# Editing an antibody Fv against a putative oxidoreductase

The target was a putative oxidoreductase from Pseudomonadota.

Target sequence: MATSNVVFITGATSGFGEAAAQVFADAGWSLVLSGRRYPRLKALQDRLVARVPVHIIELDVRDSEAVAAAVASLPADFADITTLINNAGLALSPLPAQEVGAGGLEKR

Starting Fv, numbered sequentially along each chain: VH: QVQLVQSGAEVKKPGSSVKVSCKASGGIFRNDDFHWVRQAPGQGLEWMGIIYLLYDTIYYNQRFKGRVTITADESTSTAYMELSSLRSEDTAVYYCAREKGSEFINLGMDVWGQGTLVTVSS VL: DIVMTQTPLSLSVTPGQPASISCRSSQSLRPVSGANALHWYLQKPGQSPQLLIYEASNRFSGVPDRFSGSGSGTDFTLKISRVEAEDVGVYYCMQEIQEPVTFGQGTKLEIK

Computed backbone of the complex, before any changes:
Amino acid sequence: MATSNVVFITGATSGFGEAAAQVFADAGWSLVLSGRRYPRLKALQDRLVARVPVHIIELDVRDSEAVAAAVASLPADFADITTLINNAGLALSPLPAQEVGAGGLEKR
Amino acid sequence: QVQLVQSGAEVKKPGSSVKVSCKASGGIFRNDDFHWVRQAPGQGLEWMGIIYLLYDTIYYNQRFKGRVTITADESTSTAYMELSSLRSEDTAVYYCAREKGSEFINLGMDVWGQGTLVTVSS
Amino acid sequence: DIVMTQTPLSLSVTPGQPASISCRSSQSLRPVSGANALHWYLQKPGQSPQLLIYEASNRFSGVPDRFSGSGSGTDFTLKISRVEAEDVGVYYCMQEIQEPVTFGQGTKLEIK
Repeated sequence: MATSNVVFITGATSGFGEAAAQVFADAGWSLVLSGRRYPRLKALQDRLVARVPVHIIELDVRDSEAVAAAVASLPADFADITTLINNAGLALSPLPAQEVGAGGLEKR
Repeated sequence: QVQLVQSGAEVKKPGSSVKVSCKASGGIFRNDDFHWVRQAPGQGLEWMGIIYLLYDTIYYNQRFKGRVTITADESTSTAYMELSSLRSEDTAVYYCAREKGSEFINLGMDVWGQGTLVTVSS
Repeated sequence: DIVMTQTPLSLSVTPGQPASISCRSSQSLRPVSGANALHWYLQKPGQSPQLLIYEASNRFSGVPDRFSGSGSGTDFTLKISRVEAEDVGVYYCMQEIQEPVTFGQGTKLEIK
């Protein structure tokens, strides 16, 4: 039962980030979607929010203080991150397979 | 290099509809966002709406709510804008514009079509 | 809606002289990420608009370095250090921080 699974996806508005969001939404996970393009984040959220809880954050991953502040300010329903997909940091390389998918890395 | 080619000029009567096409070439159509912008004679630019192809999400300027329909056909790499219930004040040049689907940069409308003149007269 | 106000609306410049165009937004364009979604376009006579400056201060590919953008929050400026005949047209600022996307009224630049 995945009652508290939350995935945080950086670079969520890209093709890979969007595909990851779809996979986790299909698995019933709550989503935290981040990127620099707020209108695109909103458009992706609107597609998914009827299926799972979705929180969006306009965020530049190159700004480490902004990242830390964004994580610290997550609403309670999204604060206990189970899995991170750092797609923005890997814009030119794929993510490791075990960090993506419904059966990936779990934490309490 | 992405290029946008629009359909030709049209003359329409009040109360009718017009559908303008915008064919994209030189890129991956699905990855980019497409805006529609119009310009009445001697006037400024007015945003009409946007389609996000990757998400199948469309937003309209509320000024046009109920009269504008934006669609796309991925198989032909063509975006469309239809304006219904035409009035004389809808006489304008209608542009499509691409915004690159970059994750890191808000680039704005970096590629524009040539424009389509729509004249509404009785 | 975010209202974009340009000044002046018309500008007549002797070739070789500088020009400056102001754009003010009705609310802050400073996003959480620190980037301003404020862009500048030029529409030359008889042409479609073309992108000049993106995110307030970055020149788009192929734009001469005599063009520069600056500002943040609510106040933005486009400067042309030395106006040339090819710079004639109407300049627009645009915000895309929130929908609807809105343009300034335009500033017509003419050669004196």

All structures and binding outcomes here were computed predictions, and none was measured in an experiment.

## 1. Heavy-chain 33 and 101, light-chain 55

Here's what heavy-chain Asp33→Gly + Gly101→Thr + light-chain Glu55→Leu did: it sharply lowered predicted affinity. In the parent (the best design so far), heavy-chain Asp33 formed salt bridges with target Arg37 and Arg40, Gly101 grazed those arginines, and light-chain Glu55 paired with target Arg36. The variant could not be placed reliably, plausibly because this basic patch had lost acidic partners.

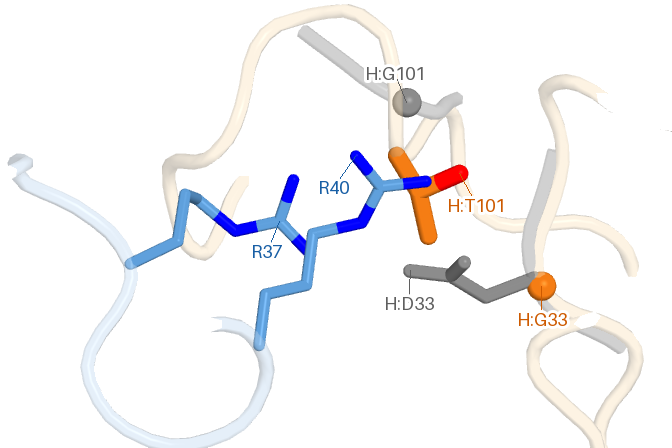
Heavy-chain Asp33→Gly + Gly101→Thr overlaid on the parent's pose, with old side chains gray, new ones orange, and target Arg37 and Arg40 blue. The close-ups each come from a single predicted structure, whose polar contacts are dashed; some don't hold up in repeat predictions, and the text doesn't count them.

## 2. Heavy-chain 106, light-chain 32 and 33

In the heavy-chain Asn106→Glu + light-chain Val32→Lys + Ser33→Asp variant, the modelled hold on the target was weaker. Heavy-chain Glu106 still lay against target Arg37 but lacked the asparagine's hydrogen bond. Light-chain Lys32 found no steady partner, while Asp33 gave up the serine's hydrogen bond to target Glu58 and brushed target Asp60. That acidic stretch may have been a poor home for another carboxylate.

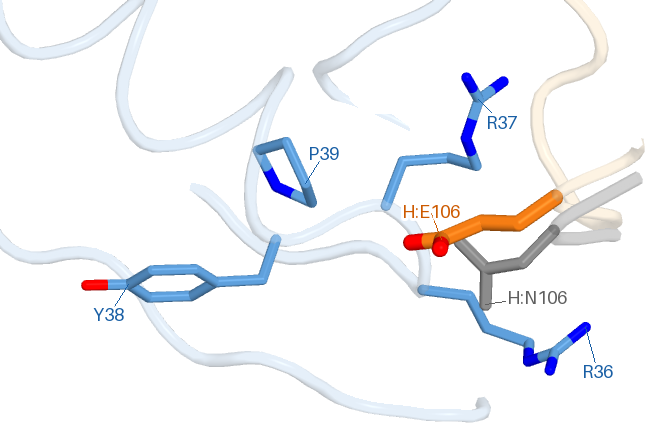
Heavy-chain Asn106→Glu with target Arg36, Arg37, Tyr38 and Pro39.

## 3. Heavy-chain 100, 103 and 106

The predicted outcome of heavy-chain Lys100→Arg + Glu103→Gln + Asn106→Glu was a loss of binding. Arg100 kept its position's backbone hydrogen bond to target Arg37, and Glu106 formed a salt bridge with that arginine. Gln103, however, lost the glutamate's packing against target Gly11 and hydrogen bonds to Thr13 and Ser14, which may have outweighed the new charge pair.

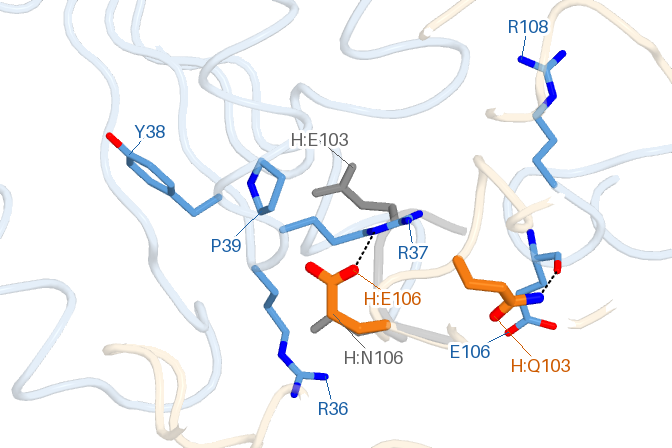
Heavy-chain Glu103→Gln + Asn106→Glu near target Arg36 and Arg37, with the parent overlaid on the new pose.

## 4. Heavy-chain 104 and 106, light-chain 35

Heavy-chain Phe104→Ile + Asn106→Trp + light-chain Ala35→Asp left predicted binding about level with the parent, which was retained. Heavy-chain Ile104 preserved the backbone hydrogen bond to target Arg36 and packed there instead of on Ala88. Trp106 lost the hydrogen bond to target Arg37 but rested against both Arg37 and Pro39, perhaps an even trade. Light-chain position 35 only skimmed target Arg36, before and after.

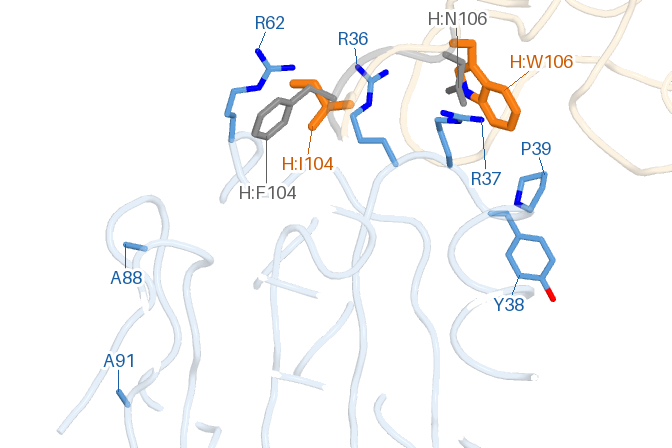
Heavy-chain Phe104→Ile + Asn106→Trp with target Arg36, Arg37, Pro39 and Ala88.

## 5. Heavy-chain 55, 102 and 103

The prediction for heavy-chain Tyr55→Arg + Ser102→Glu + Glu103→Asp was strongly affinity-reducing. Tyr55 had nestled among target Thr13, Glu18, Arg40, Ala43 and Leu44, while Ser102 had bonded to target Arg37 through its backbone. No dependable pose emerged. Arginine may have been repelled by the target's nearby arginines, and the shorter Asp103 may have fallen short of target Thr13.

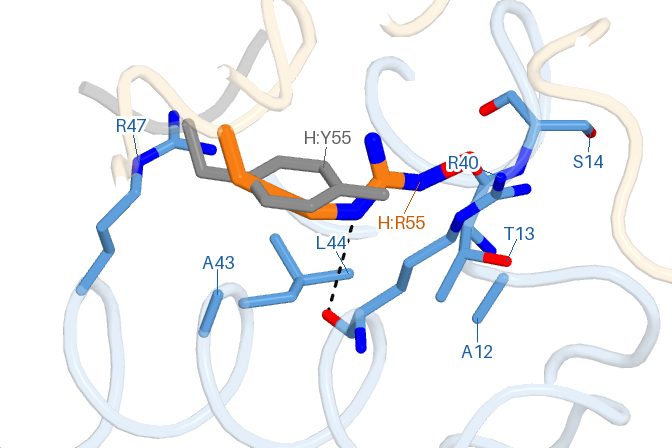
Heavy-chain Tyr55→Arg with target Thr13, Arg40, Ala43, Leu44 and Arg47.

## 6. Heavy-chain 52 and 104

Here's what heavy-chain Tyr52→Met + Phe104→Ser did: it greatly reduced expected affinity. Tyr52 had covered target Pro39, Arg40 and Ala43, and Phe104 had leaned on target Ala88. Removing both rings probably cost packing surface, although the variant's pose was too uncertain to show this.

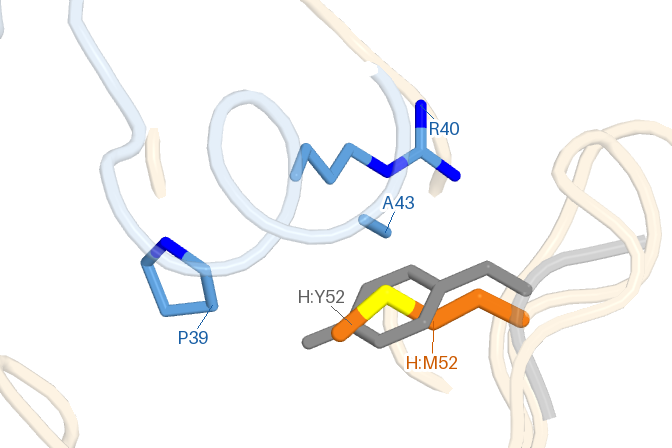
Heavy-chain Tyr52→Met with target Pro39, Arg40 and Ala43.

## 7. Heavy-chain 33, 101 and 103

With heavy-chain Asp33→Tyr + Gly101→Arg + Glu103→Arg, the computed hold on the target was far weaker. The edits removed the acid paired with target Arg37 and Arg40, along with the one bonded to target Thr13 and Ser14. They also brought positive charges toward a positive surface. Repulsion was a likely cause, but the complex could not be modelled with confidence.

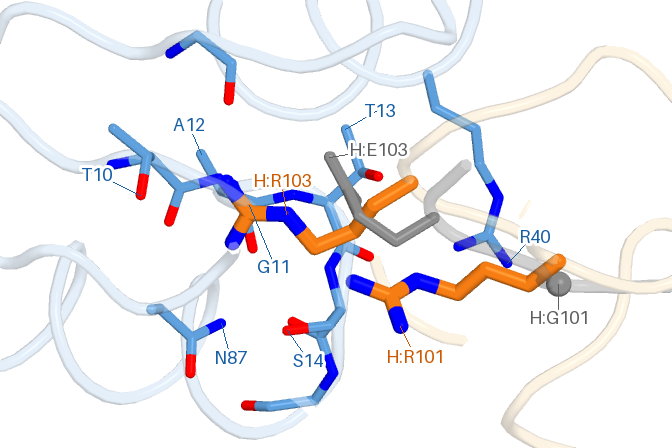
Heavy-chain Glu103→Arg + Gly101→Arg overlaid on the parent's pose, with target Gly11, Thr13, Ser14 and Arg40.

## 8. Heavy-chain 54, light-chain 31

The outcome of heavy-chain Leu54→Ile + light-chain Pro31→Lys was a large loss of predicted binding. Leu54 had packed against target Glu18, with a backbone hydrogen bond to Arg47, and Pro31 had rested on target Glu58. The variant had no trustworthy pose, and these contacts did not readily explain so large a drop.

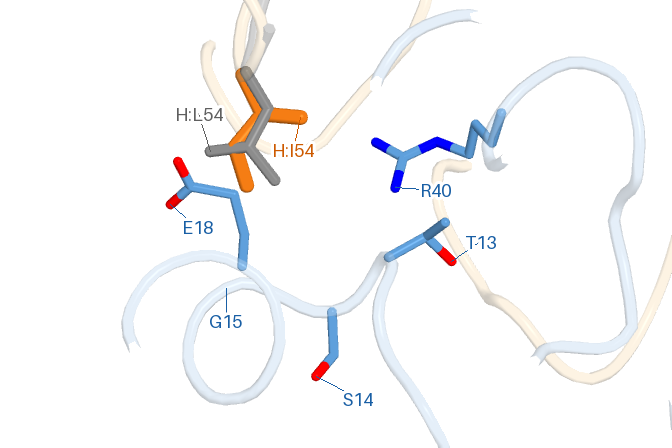
Heavy-chain Leu54→Ile with target Ser14, Gly15 and Glu18.

## 9. Heavy-chain 32 and 103

After heavy-chain Asp32→Glu + Glu103→His, modelled binding held roughly steady, and the parent stayed. Position 32 lost only a glancing contact with target Arg40. His103 let go of target Gly11, Thr13 and Ser14 and made a backbone hydrogen bond to Arg37. Heavy-chain Gly101 gained backbone bonds to target Arg37 and Arg40, while heavy-chain Asn31, Ser102 and Phe104 lost theirs. CDR-H3 seemed able to compensate for losing Glu103 by rearranging its contacts.

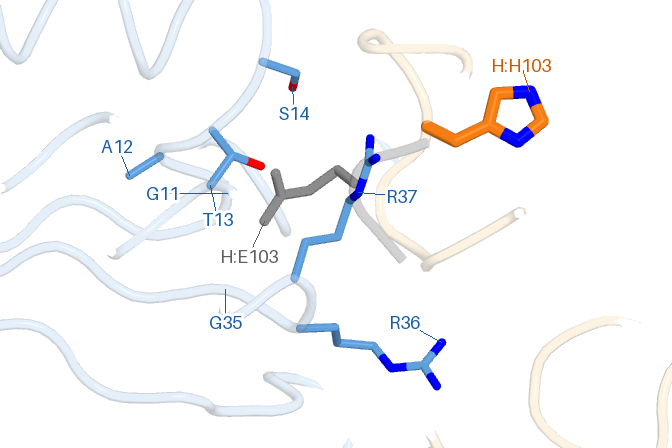
Heavy-chain Glu103→His with target Gly11, Thr13, Ser14 and Arg37.

## 10. Heavy-chain 55, 59 and 106

Heavy-chain Tyr55→Phe + Tyr59→Asn + Asn106→Pro was predicted to be affinity-enhancing, and this design became the parent. Phe55 lost the tyrosine's hydrogen bonds to target Thr13 and Arg40 but kept its packing and extended it to Arg47, suggesting that the ring mattered more than the hydroxyl. Asn59 dropped the contacts with target Ala43 and Asp46. Pro106 packed against target Arg36 and Arg37 without the old hydrogen bond. No single edit could be credited.

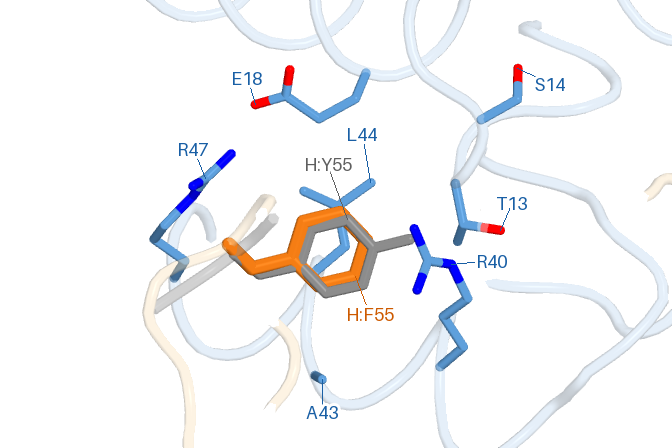
Heavy-chain Tyr55→Phe with target Thr13, Glu18, Arg40, Ala43, Leu44 and Arg47.

## 11. Heavy-chain 105 and 106, light-chain 97

Here's what heavy-chain Ile105→Phe + Pro106→Glu + light-chain Ile97→Met did to the new parent: it lowered predicted affinity. Heavy-chain 105 and light-chain 97 remained at the fringe of the interface. Heavy-chain Glu106 still touched target Arg37 but lost the packing on Arg36 and sat near target Glu58, where like charges may have repelled.

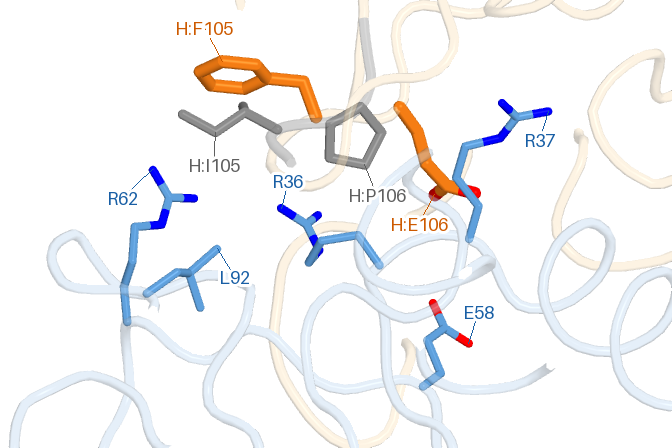
Heavy-chain Pro106→Glu + Ile105→Phe with target Arg36, Arg37, Glu58 and Arg62.

## 12. Heavy-chain 99 and 106, light-chain 31

In the heavy-chain Glu99→Asp + Pro106→Asn + light-chain Pro31→Gln variant, the predicted hold was stronger, and all three edits were carried forward. The shorter Asp99 kept the salt bridge to target Arg37, and the restored Asn106 hydrogen-bonded to it again. Light-chain Gln31 exchanged packing on target Glu58 for a hydrogen bond to the Arg36 backbone. These polar gains may have helped offset the loss of heavy-chain Asp33's bridge to target Arg37.

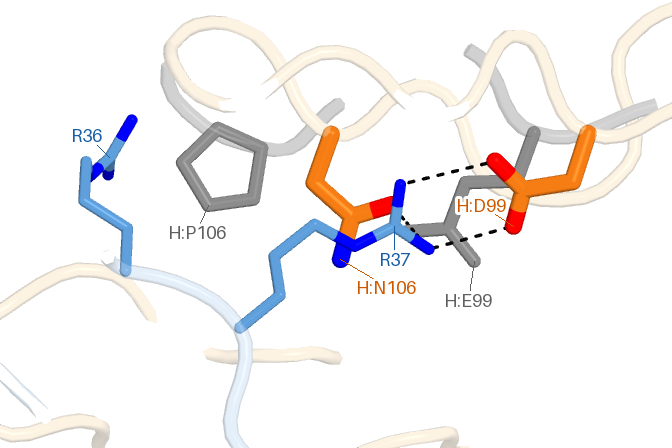
Heavy-chain Pro106→Asn + Glu99→Asp with target Arg36 and Arg37.

## 13. Heavy-chain 56, light-chain 96

The outcome of heavy-chain Asp56→Gly + light-chain Glu96→Asp was a gain in computed binding, making this design the parent. Asp96 maintained the salt bridge to target Arg37, whereas Gly56 gave up one to target Arg47. Light-chain Gln31 and Glu55 also lost their bonds to target Arg36. The contacts did not account for the gain, though glycine's flexibility may have eased CDR-H2.

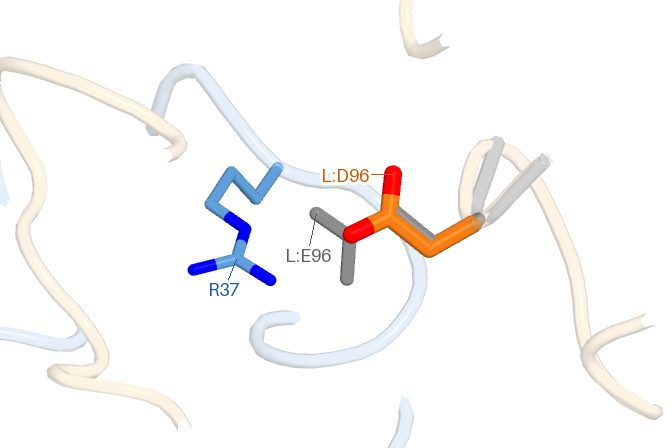
Light-chain Glu96→Asp beside target Arg37, with the previous parent overlaid on the new pose.

## 14. Heavy-chain 52 and 104

With heavy-chain Tyr52→Lys + Phe104→Leu, predicted binding deteriorated steeply from the parent. Lys52 still packed against target Arg40 and Ala43, and Leu104 kept the backbone bond to target Arg36, but heavy-chain Thr57 lost its hydrogen bond to the Ala43 backbone. Replacing a ring with a positive charge beside target Arg40 was a plausible cause, though neither edit was tested alone.

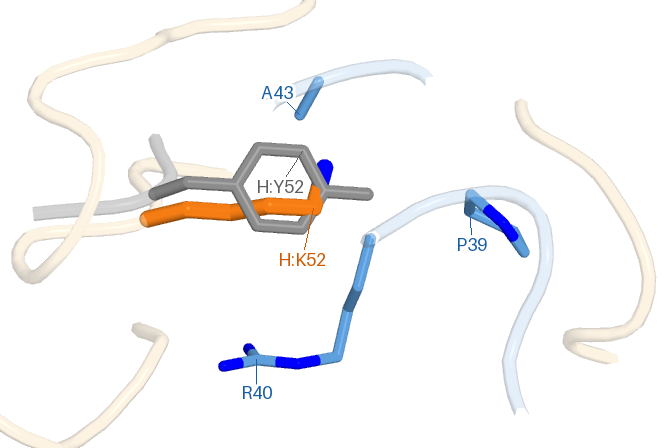
Heavy-chain Tyr52→Lys with target Pro39, Arg40 and Ala43.

## What this target wants from a binder

Design 13 was the best overall, with a confidently modelled interface and far better predicted binding than the start. It carried heavy-chain Tyr55→Phe + Asp56→Gly + Tyr59→Asn + Glu99→Asp and light-chain Pro31→Gln + Glu96→Asp.

Final sequence: VH: QVQLVQSGAEVKKPGSSVKVSCKASGGIFRNDDFHWVRQAPGQGLEWMGIIYLLFGTINYNQRFKGRVTITADESTSTAYMELSSLRSEDTAVYYCARDKGSEFINLGMDVWGQGTLVTVSS VL: DIVMTQTPLSLSVTPGQPASISCRSSQSLRQVSGANALHWYLQKPGQSPQLLIYEASNRFSGVPDRFSGSGSGTDFTLKISRVEAEDVGVYYCMQDIQEPVTFGQGTKLEIK

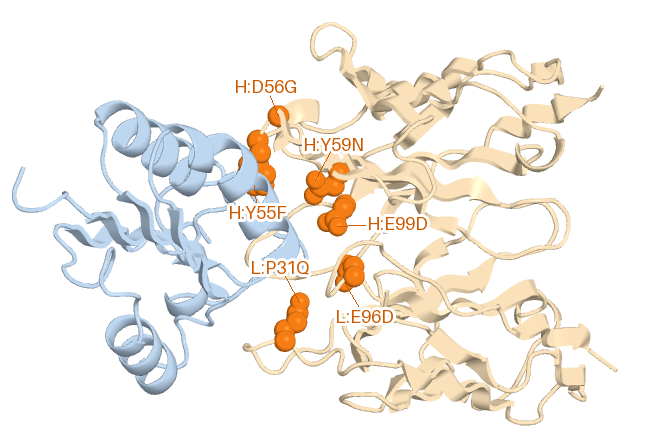
The final complex, with the target pale blue, the binder pale orange and side chains that differ from the start as orange spheres.

The predictions favored acids facing the target's central arginines: heavy-chain Asp33 for target Arg40, and heavy-chain Asp99 and light-chain Asp96 for target Arg37. They also favored aromatic and hydrophobic packing from heavy-chain Tyr52, Leu54 and Phe55 across the target helices bearing Glu18, Arg40, Ala43 and Leu44. Heavy-chain Glu103 supplied hydrogen bonds around target Thr13, although histidine was tolerated in one design. Backbone bonds from heavy-chain Gly101 and Phe104 to target Arg40 and Arg36 added to the interface.

Since edits always came in groups, the warnings are inferences. On the heavy chain, the predictions disfavored designs that removed Asp33 or Tyr52, placed arginine or lysine at 52, 55, 101 or 103, or put glutamate at 106, where neutral asparagine, proline and tryptophan were all accommodated. Even against this arginine-rich site, an acid's value appeared to depend on where it sat.